Engineer: The target is a DUF3489 domain-containing protein from Hyphomicrobiales.

Target sequence: MRSVESKAERVAAAKTPVKVDEPRAERVTKQERVLTLLSRTDGASIEEMMQATDWQQHSVRGFLAGTVKRKLGFLLTSLKLDDGVRRYRIETRRAR

Starting nanobody, numbered sequentially along the chain: QVQLVETGGGLVQAGGSLRLSCVASGGTYKLAISGWFRQAPGKERDFVAGIIWIIGIAYYQDSVKGRFTISRDNAKNTVYLQMNSLKPEDTAVYYCKATLNEYGSSSGDYAVWGRGTLVTVSS

This is the structural model for those sequences.
Amino acid sequence: MRSVESKAERVAAAKTPVKVDEPRAERVTKQERVLTLLSRTDGASIEEMMQATDWQQHSVRGFLAGTVKRKLGFLLTSLKLDDGVRRYRIETRRAR
Amino acid sequence: QVQLVETGGGLVQAGGSLRLSCVASGGTYKLAISGWFRQAPGKERDFVAGIIWIIGIAYYQDSVKGRFTISRDNAKNTVYLQMNSLKPEDTAVYYCKATLNEYGSSSGDYAVWGRGTLVTVSS
């Protein structure tokens, strides 16, 4: 990457979504997808989170423990629903 | 088509405050996550603050915790960033980002970005 070209490309990207050479600023990140799923009333299963992210199960579980619970400090609860599948959900209380 | 419009940027002295607003409009949509990012000249775009829309829980980059507060107004489809105790290193173009659910979806289907608003903090 030439420093001259990268500066020009960076300036152009600062005003618009990553439409030309900025890495994928338009797309939803995998972490955002998981947080969105966990915020639903019904939450999400491990399999749903794997499908939404293309992560393996251990990566999903690592994200829940490492990022969601520890780093972000969110309370995760889980419940086994009528279909027998365990679903994880961010607690909707006034967590600050 | 959903559009995000940021307002509230400007020039402020160190130690001062600014409040940014981001209004979402257009189309049929449900907001999933809203957030603020910033890009200083010559730097990568960095995360600042986010809010999970439906449950109202906020989260922050460490460098702004205690100084910045993200909030939302459900009735106005508006996200705010209250920035207090501003420092020169907070100088950047601030971008609003939202992830959206399409009608009938709840999985965070796509993202949109605002055009940005410039915040300059002078010493």

Analyst: The structures and binding effects discussed here are all computed, not measured.

Engineer: What does I57W/A111K do to the starting nanobody?

Analyst: It is predicted to be harmful. The binder's Ile57, in CDR2, rests against the target's Phe74, and its Ala111, in CDR3, against the target's Val28. A bulky indole and a long charged chain may fit these nonpolar spots poorly, but the mutant has no reliable pose to confirm that. The starting design remains the running best.

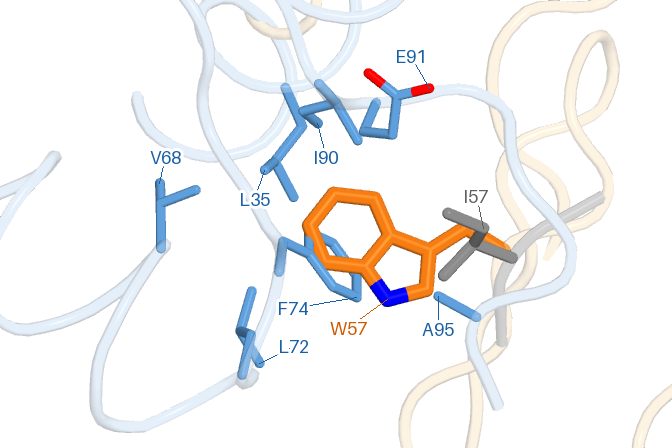
I57W overlaid on the earlier pose, with the old side chain gray, the new one orange and target residues including Leu72, Phe74 and Ile90 blue. Only one of the repeated predictions is pictured each time, with dashes for its possible hydrogen bonds; the text follows the consensus of the predictions, so the two can differ.

Engineer: How about Y59F/S106D?

Analyst: That pair is expected to hurt. Tyr59 in CDR2 lies against the target's Leu35, Leu72 and Phe74, while Ser106 in CDR3 hydrogen-bonds to the target's Arg40. Phenylalanine keeps the ring and aspartate could pair with arginine, so the old contacts do not explain the loss, and the new ones are uncertain.

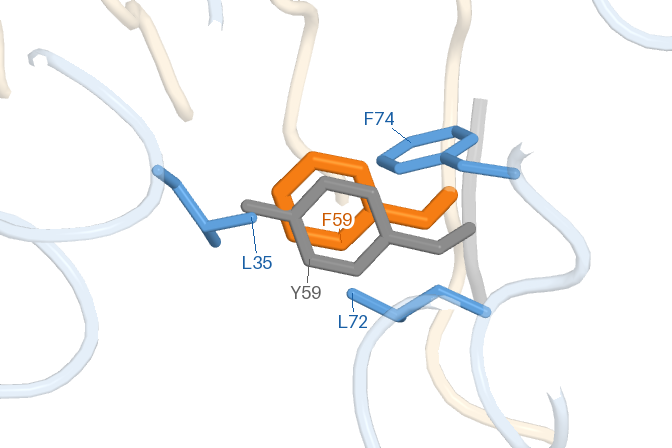
Y59F beside the target's Leu35, Leu72 and Phe74.

Engineer: And A58Q/S107D?

Analyst: It is also predicted to be harmful. The binder's Ala58 only grazes the target's Phe74, and its Ser107 brushes the target's Arg33, Thr36 and Leu37. Both replacements are larger and may crowd the edge of the interface, though the mutant cannot be placed with confidence.

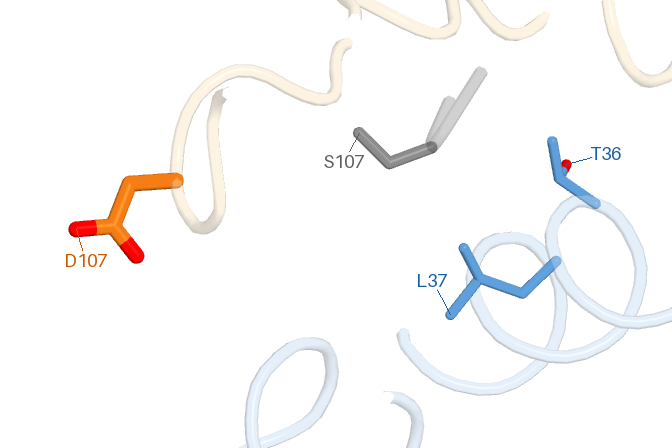
S107D overlaid on the earlier pose, near the target's Thr36 and Leu37.

Engineer: What happens with S106L/Y110F, both in CDR3?

Analyst: Together they are expected to hurt. Each removes a hydroxyl from the binder. Leucine cannot reproduce the serine side chain's hydrogen bond to the target's Arg40, whereas Tyr110 has only a faint contact with the target's Val28 to lose. Without a dependable pose, the cause stays open.

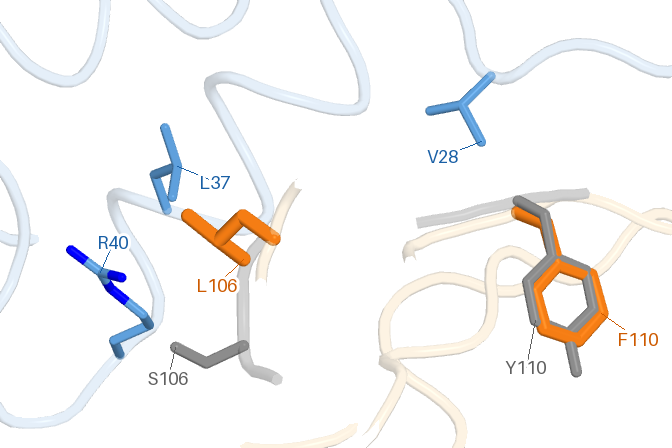
S106L/Y110F on the earlier pose, with the target's Val28, Leu37 and Arg40.

Engineer: How does I57T/D109Y fare?

Analyst: This mutant is predicted to be harmful, and its placement is unresolved. Threonine offers the target's Phe74 less nonpolar surface than isoleucine does. In CDR3, a large ring replaces Asp109, which skims the target's Val28 and Arg33. Either substitution could be responsible.

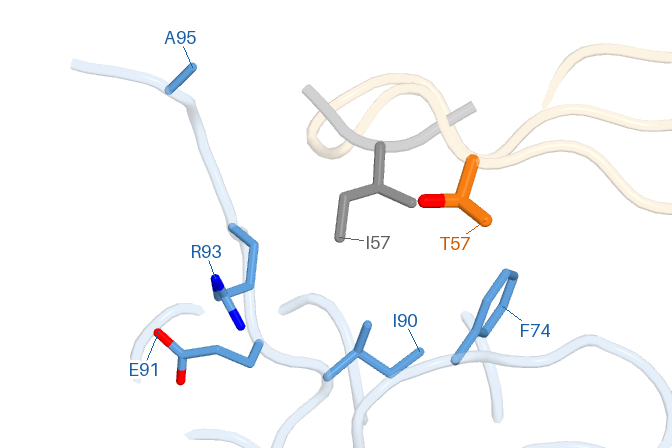
I57T with target residues including Phe74, Ile90 and Glu91.

Engineer: What about G108N/A111K?

Analyst: It is expected to hurt. The backbone of the binder's Gly108 hydrogen-bonds to the target's Arg33, and asparagine may restrict the loop shape that allows this. Lysine again brings a charge to where alanine meets the target's Val28. Both readings are tentative, since no clear binding mode emerges.

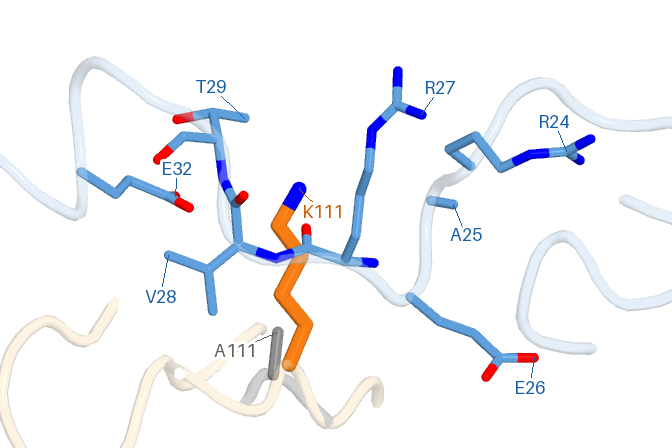
A111K on the earlier pose, near the target's Arg27, Val28 and Glu32.

Engineer: Does I54V/Y110H change anything?

Analyst: Yes, it is predicted to be harmful. Ile54 in CDR2 has no consistent contact with the target, and the binder's Tyr110 hardly reaches the target's Val28. Such sparse contacts leave the result unexplained, and the mutant's own pose is unreliable.

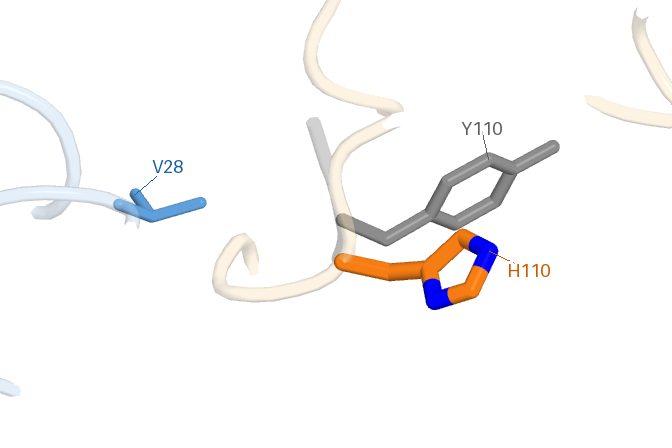
Y110H beside the target's Val28.

Engineer: What is the prediction for I33L/I55G?

Analyst: The pair is expected to hurt. Ile33 in CDR1 sits against the target's helical residues Glu32 and Leu35, and Ile55 in CDR2 against the target's Ile90 and Thr92. Leucine changes the branching at the first site, and glycine removes the side chain at the second. Lost packing is plausible, although the new arrangement is uncertain.

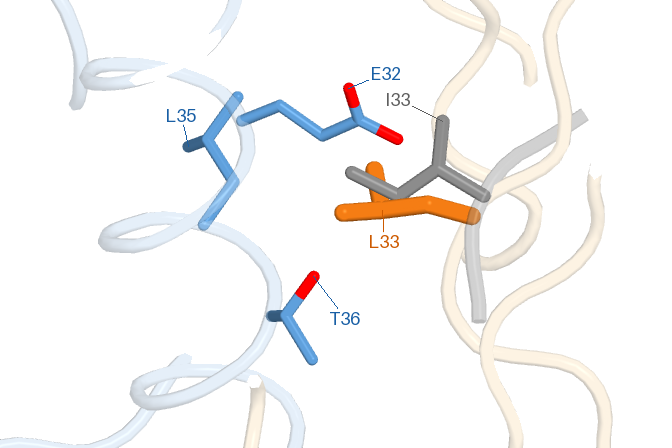
I33L with the target's Glu32, Leu35 and Thr36.

Engineer: And I33T/A111Q?

Analyst: That is predicted to be harmful too. Polar groups replace nonpolar ones where the binder's Ile33 meets the target's Glu32 and Leu35, and where its Ala111 meets the target's Val28. Burying such groups without partners is generally costly, but there is no trustworthy pose to show whether that happens here.

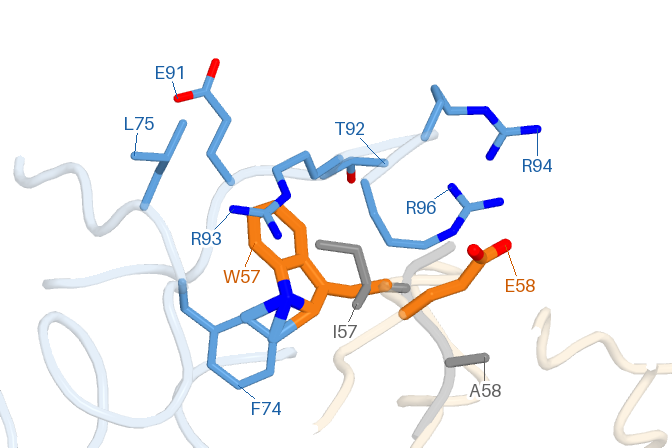
I57W/A58E with target residues including Phe74, Thr92 and Arg94.

Engineer: Taking them in order, I57W/A58E comes just before that mutant. How does it fare?

Analyst: It is expected to hurt. These CDR2 neighbors both face the target's Phe74, Ile57 closely and Ala58 loosely. Both mutants with tryptophan at 57 lack a settled pose, which suggests excess bulk, though neither isolates it.

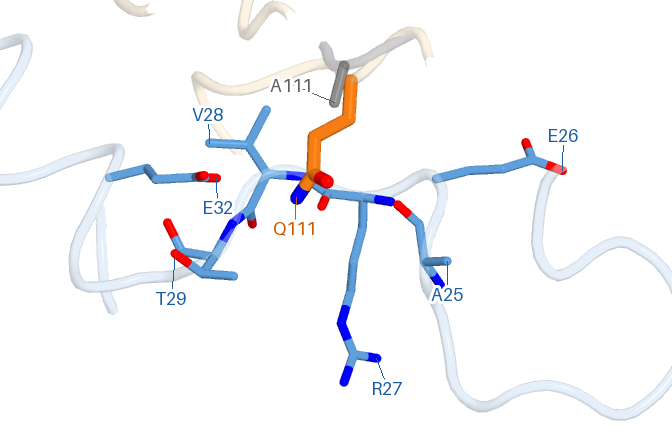
A111Q on the earlier pose, near the target's Arg27, Val28 and Glu32.

Engineer: What does S106L/D109A do?

Analyst: It is predicted to be harmful. The binder again gives up the hydroxyl that bonds to the target's Arg40, and alanine at 109 removes a charge while offering little surface to the target's Val28 and Arg33. That may be a loss without compensation, but where the mutant sits is unclear.

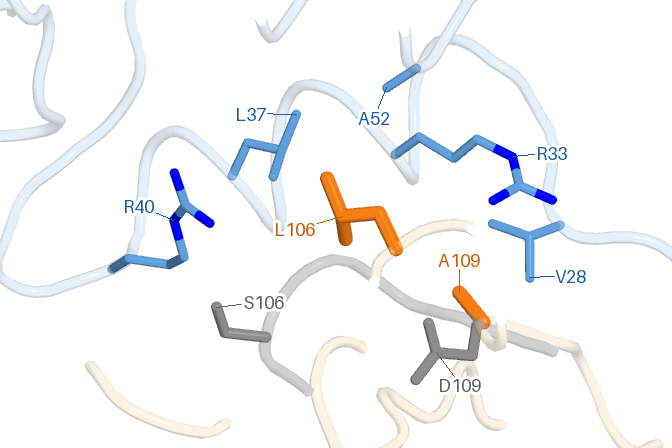
S106L/D109A on the earlier pose, with target residues including Val28, Arg33 and Arg40.

Engineer: How about I55L/D109E?

Analyst: Although conservative, these substitutions are expected to hurt. Leucine reshapes the binder side chain facing the target's Ile90 and Thr92, and glutamate lengthens the acid near the target's Val28 and Arg33. No firm pose shows which matters. The starting design is still the running best.

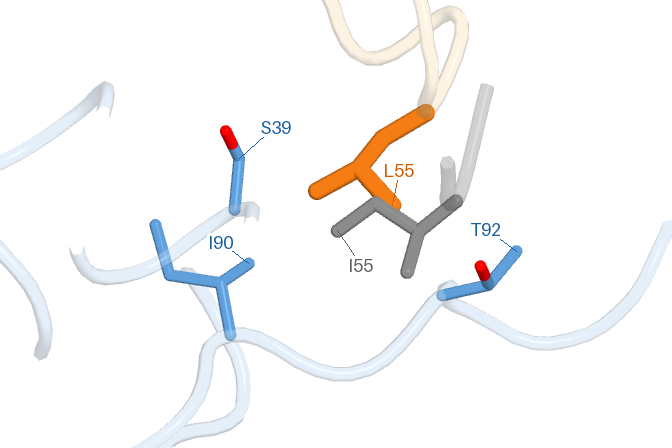
I55L beside the target's Ser39, Ile90 and Thr92.

Engineer: What happens with T99V/D109L in CDR3?

Analyst: It is expected to help greatly, and it becomes the running best. The binder's Val99 keeps threonine's contacts with the target's Val28 and Glu32, with a methyl in place of the hydroxyl. Where Asp109 only skims the surface, Leu109 settles against the target's Val28, Arg33 and Thr36.

The pose shifts as well. The binder's Lys97 gains a hydrogen bond to the backbone of the target's Arg27, while its Ser106 leaves the target's Arg40 and its Gly108 loses the bond to the target's Arg33. Better nonpolar packing around Val28 probably outweighs those losses, though neither substitution can take the credit alone.

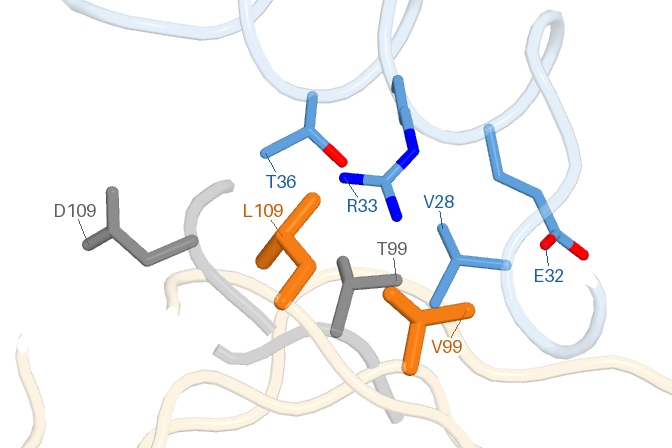
T99V/D109L with the target's Val28, Glu32, Arg33 and Thr36.

Engineer: With those carried forward, what does Y59Q/V99E do?

Analyst: It is predicted to be very harmful. The binder adopts a different pose. Tyr59's packing with the target's Leu35, Leu72 and Phe74 is gone, and Gln59 instead hydrogen-bonds to the target's Thr92 and Ser39 backbone. Glu99 leaves the target's Val28 and Glu32 and merely grazes its Glu91. The new bonds apparently cannot replace the hydrophobic contacts, and an acid beside Glu32 may be repelled.

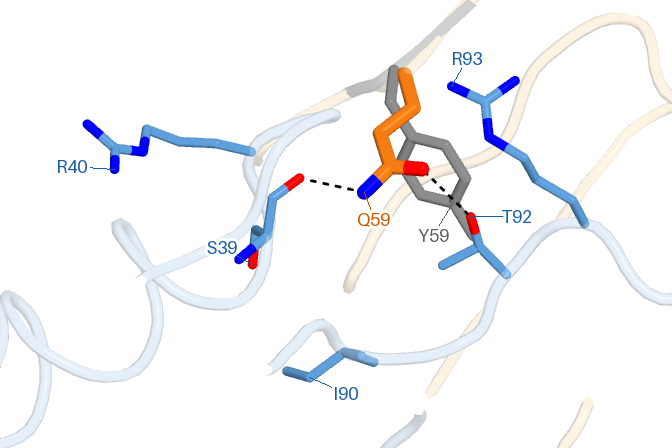
Y59Q with the old binder laid onto the new pose, near the target's Ser39, Arg40 and Thr92.

Engineer: And I55L/Y59D?

Analyst: That is expected to hurt badly. In the running best, Ile55 fits against the target's Ser39, Ile90 and Thr92, and Tyr59 covers the target's Leu35, Leu72 and Phe74. A short, charged aspartate seems ill suited to that hydrophobic patch, but Leu55 may contribute, and the mutant has no credible placement.

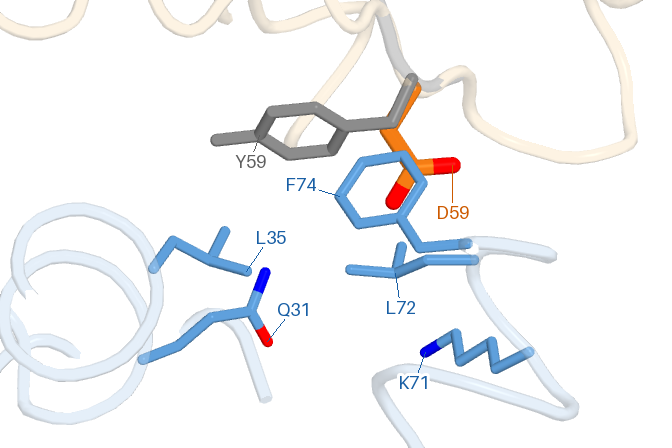
Y59D on the earlier pose, with target residues including Leu35, Leu72 and Phe74.

Engineer: How does I33V/Y110Q compare?

Analyst: It is predicted to be harmless, with about the same standing, so the running best is unchanged. The binder's Ile33 presses on the target's Glu32, whereas the shorter valine just brushes Glu32 and Thr36. Gln110, like tyrosine, only grazes the target's Val28. A shifted pose brings the binder's Ala32, Ile52 and Ala111 against the target's Thr36, Leu35 and Val28 respectively, which may compensate.

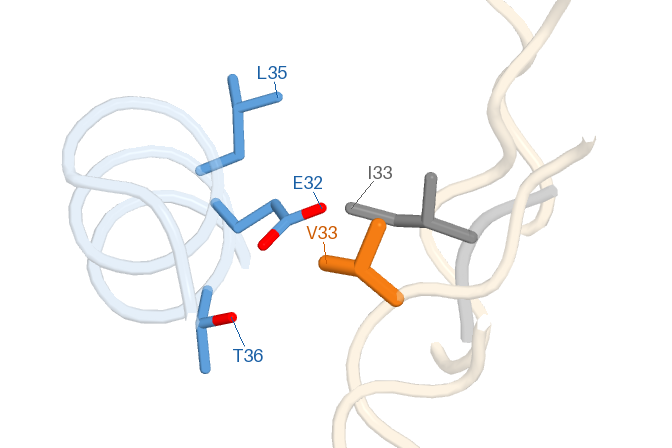
I33V beside the target's Glu32, Leu35 and Thr36.

Engineer: What about A32V/A111V?

Analyst: This mutant is expected to hurt a great deal. In CDR1, Val32 rests on the target's Thr36, which alanine scarcely reaches. In CDR3, Val111 extends alanine's contact with the target's Arg27 to Glu26 and Val28. However, the binder's Lys97 loses its hydrogen bond to the Arg27 backbone. The added bulk may disturb that geometry, so more contact need not mean a better design.

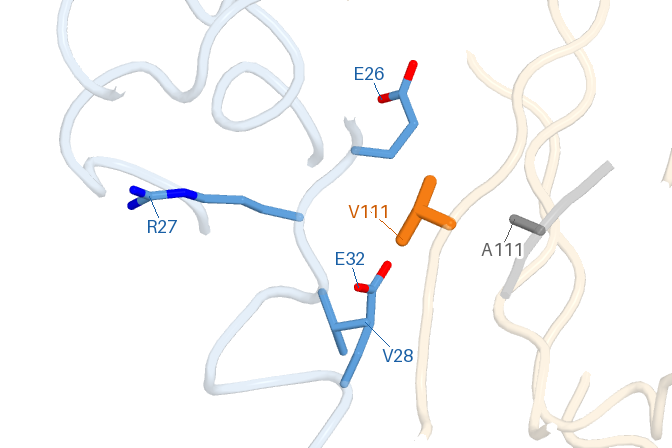
A111V with the target's Glu26, Arg27, Val28 and Glu32.

Engineer: What is the prediction for I57L/E102L?

Analyst: It is predicted to be helpful, and it becomes the running best. The binder's Leu57 keeps isoleucine's contact with the target's Phe74 but drops the one with Thr92. In CDR3, Glu102 has no steady partner, while Leu102 lightly touches the target's Pro23. The pose shifts, bringing the binder's Tyr110 onto the target's Pro23 and its Ala111 onto the target's Val28. The gain may come from that repositioning, and either substitution could drive it.

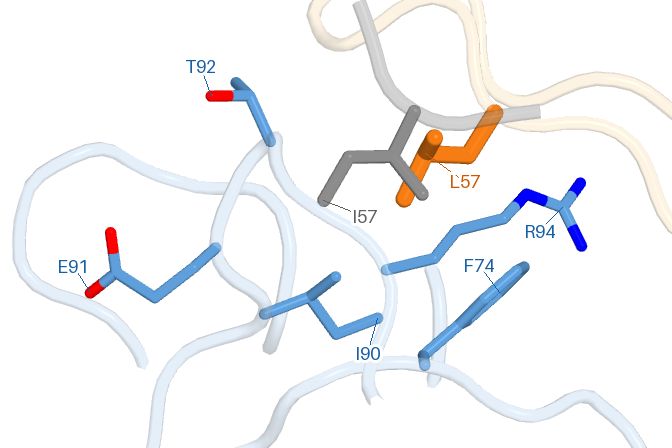
I57L with target residues including Phe74, Ile90 and Thr92.

Engineer: On that design, what does A58E/V112Y do?

Analyst: It is expected to hurt, so neither substitution is kept. The binder's Glu58 makes the same backbone hydrogen bond to the target's Arg94 as alanine, without adding a salt bridge. Val112 in CDR3 leans on the target's Pro23, but tyrosine finds no lasting contact. The pose shifts, and the backbone hydrogen bond between the binder's Ala111 and the target's Arg24 disappears, suggesting a looser hold on that loop.

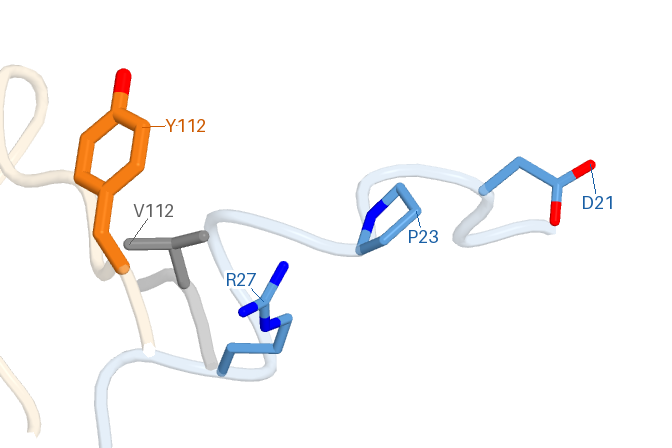
V112Y near the target's Asp21, Pro23 and Arg27.

Engineer: Which design is best overall?

Analyst: The one carrying I57L/T99V/E102L/D109L, which is predicted to be far better than the start and has a confidently modelled interface.

Its sequence: QVQLVETGGGLVQAGGSLRLSCVASGGTYKLAISGWFRQAPGKERDFVAGIIWIIGLAYYQDSVKGRFTISRDNAKNTVYLQMNSLKPEDTAVYYCKAVLNLYGSSSGLYAVWGRGTLVTVSS

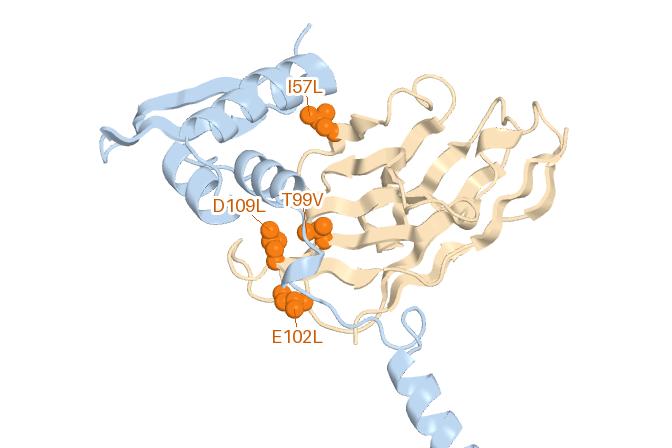
The whole final complex, with the target pale blue, the binder pale orange and side chains that differ from the start as orange spheres.

Engineer: What does this target want from a binder?

Analyst: The predictions favor nonpolar coverage of two areas. From CDR2, Ile52, Leu57 and aromatic Tyr59 share the target's Leu35, Leu72 and Phe74 patch, with Ile55 beside the target's Ile90 and Thr92. From CDR3, Val99 and Leu109 cover the target's Val28 and the adjoining helix, while Tyr110 and Val112 meet the target's Pro23.

They also favor keeping the polar anchors. The binder's Lys97 forms a salt bridge with the target's Glu32 and a hydrogen bond to its Arg27 backbone. Binder positions 58 and 111 do best as alanine, bonding through their backbones to the target's Arg94 and Arg24.

The predictions disfavor mutants that replace the binder's Tyr59 or Ile55, put tryptophan or threonine at 57, add an acid at 99, or enlarge 58, 111 or 112. Because the substitutions come in pairs, each single-position preference remains an inference.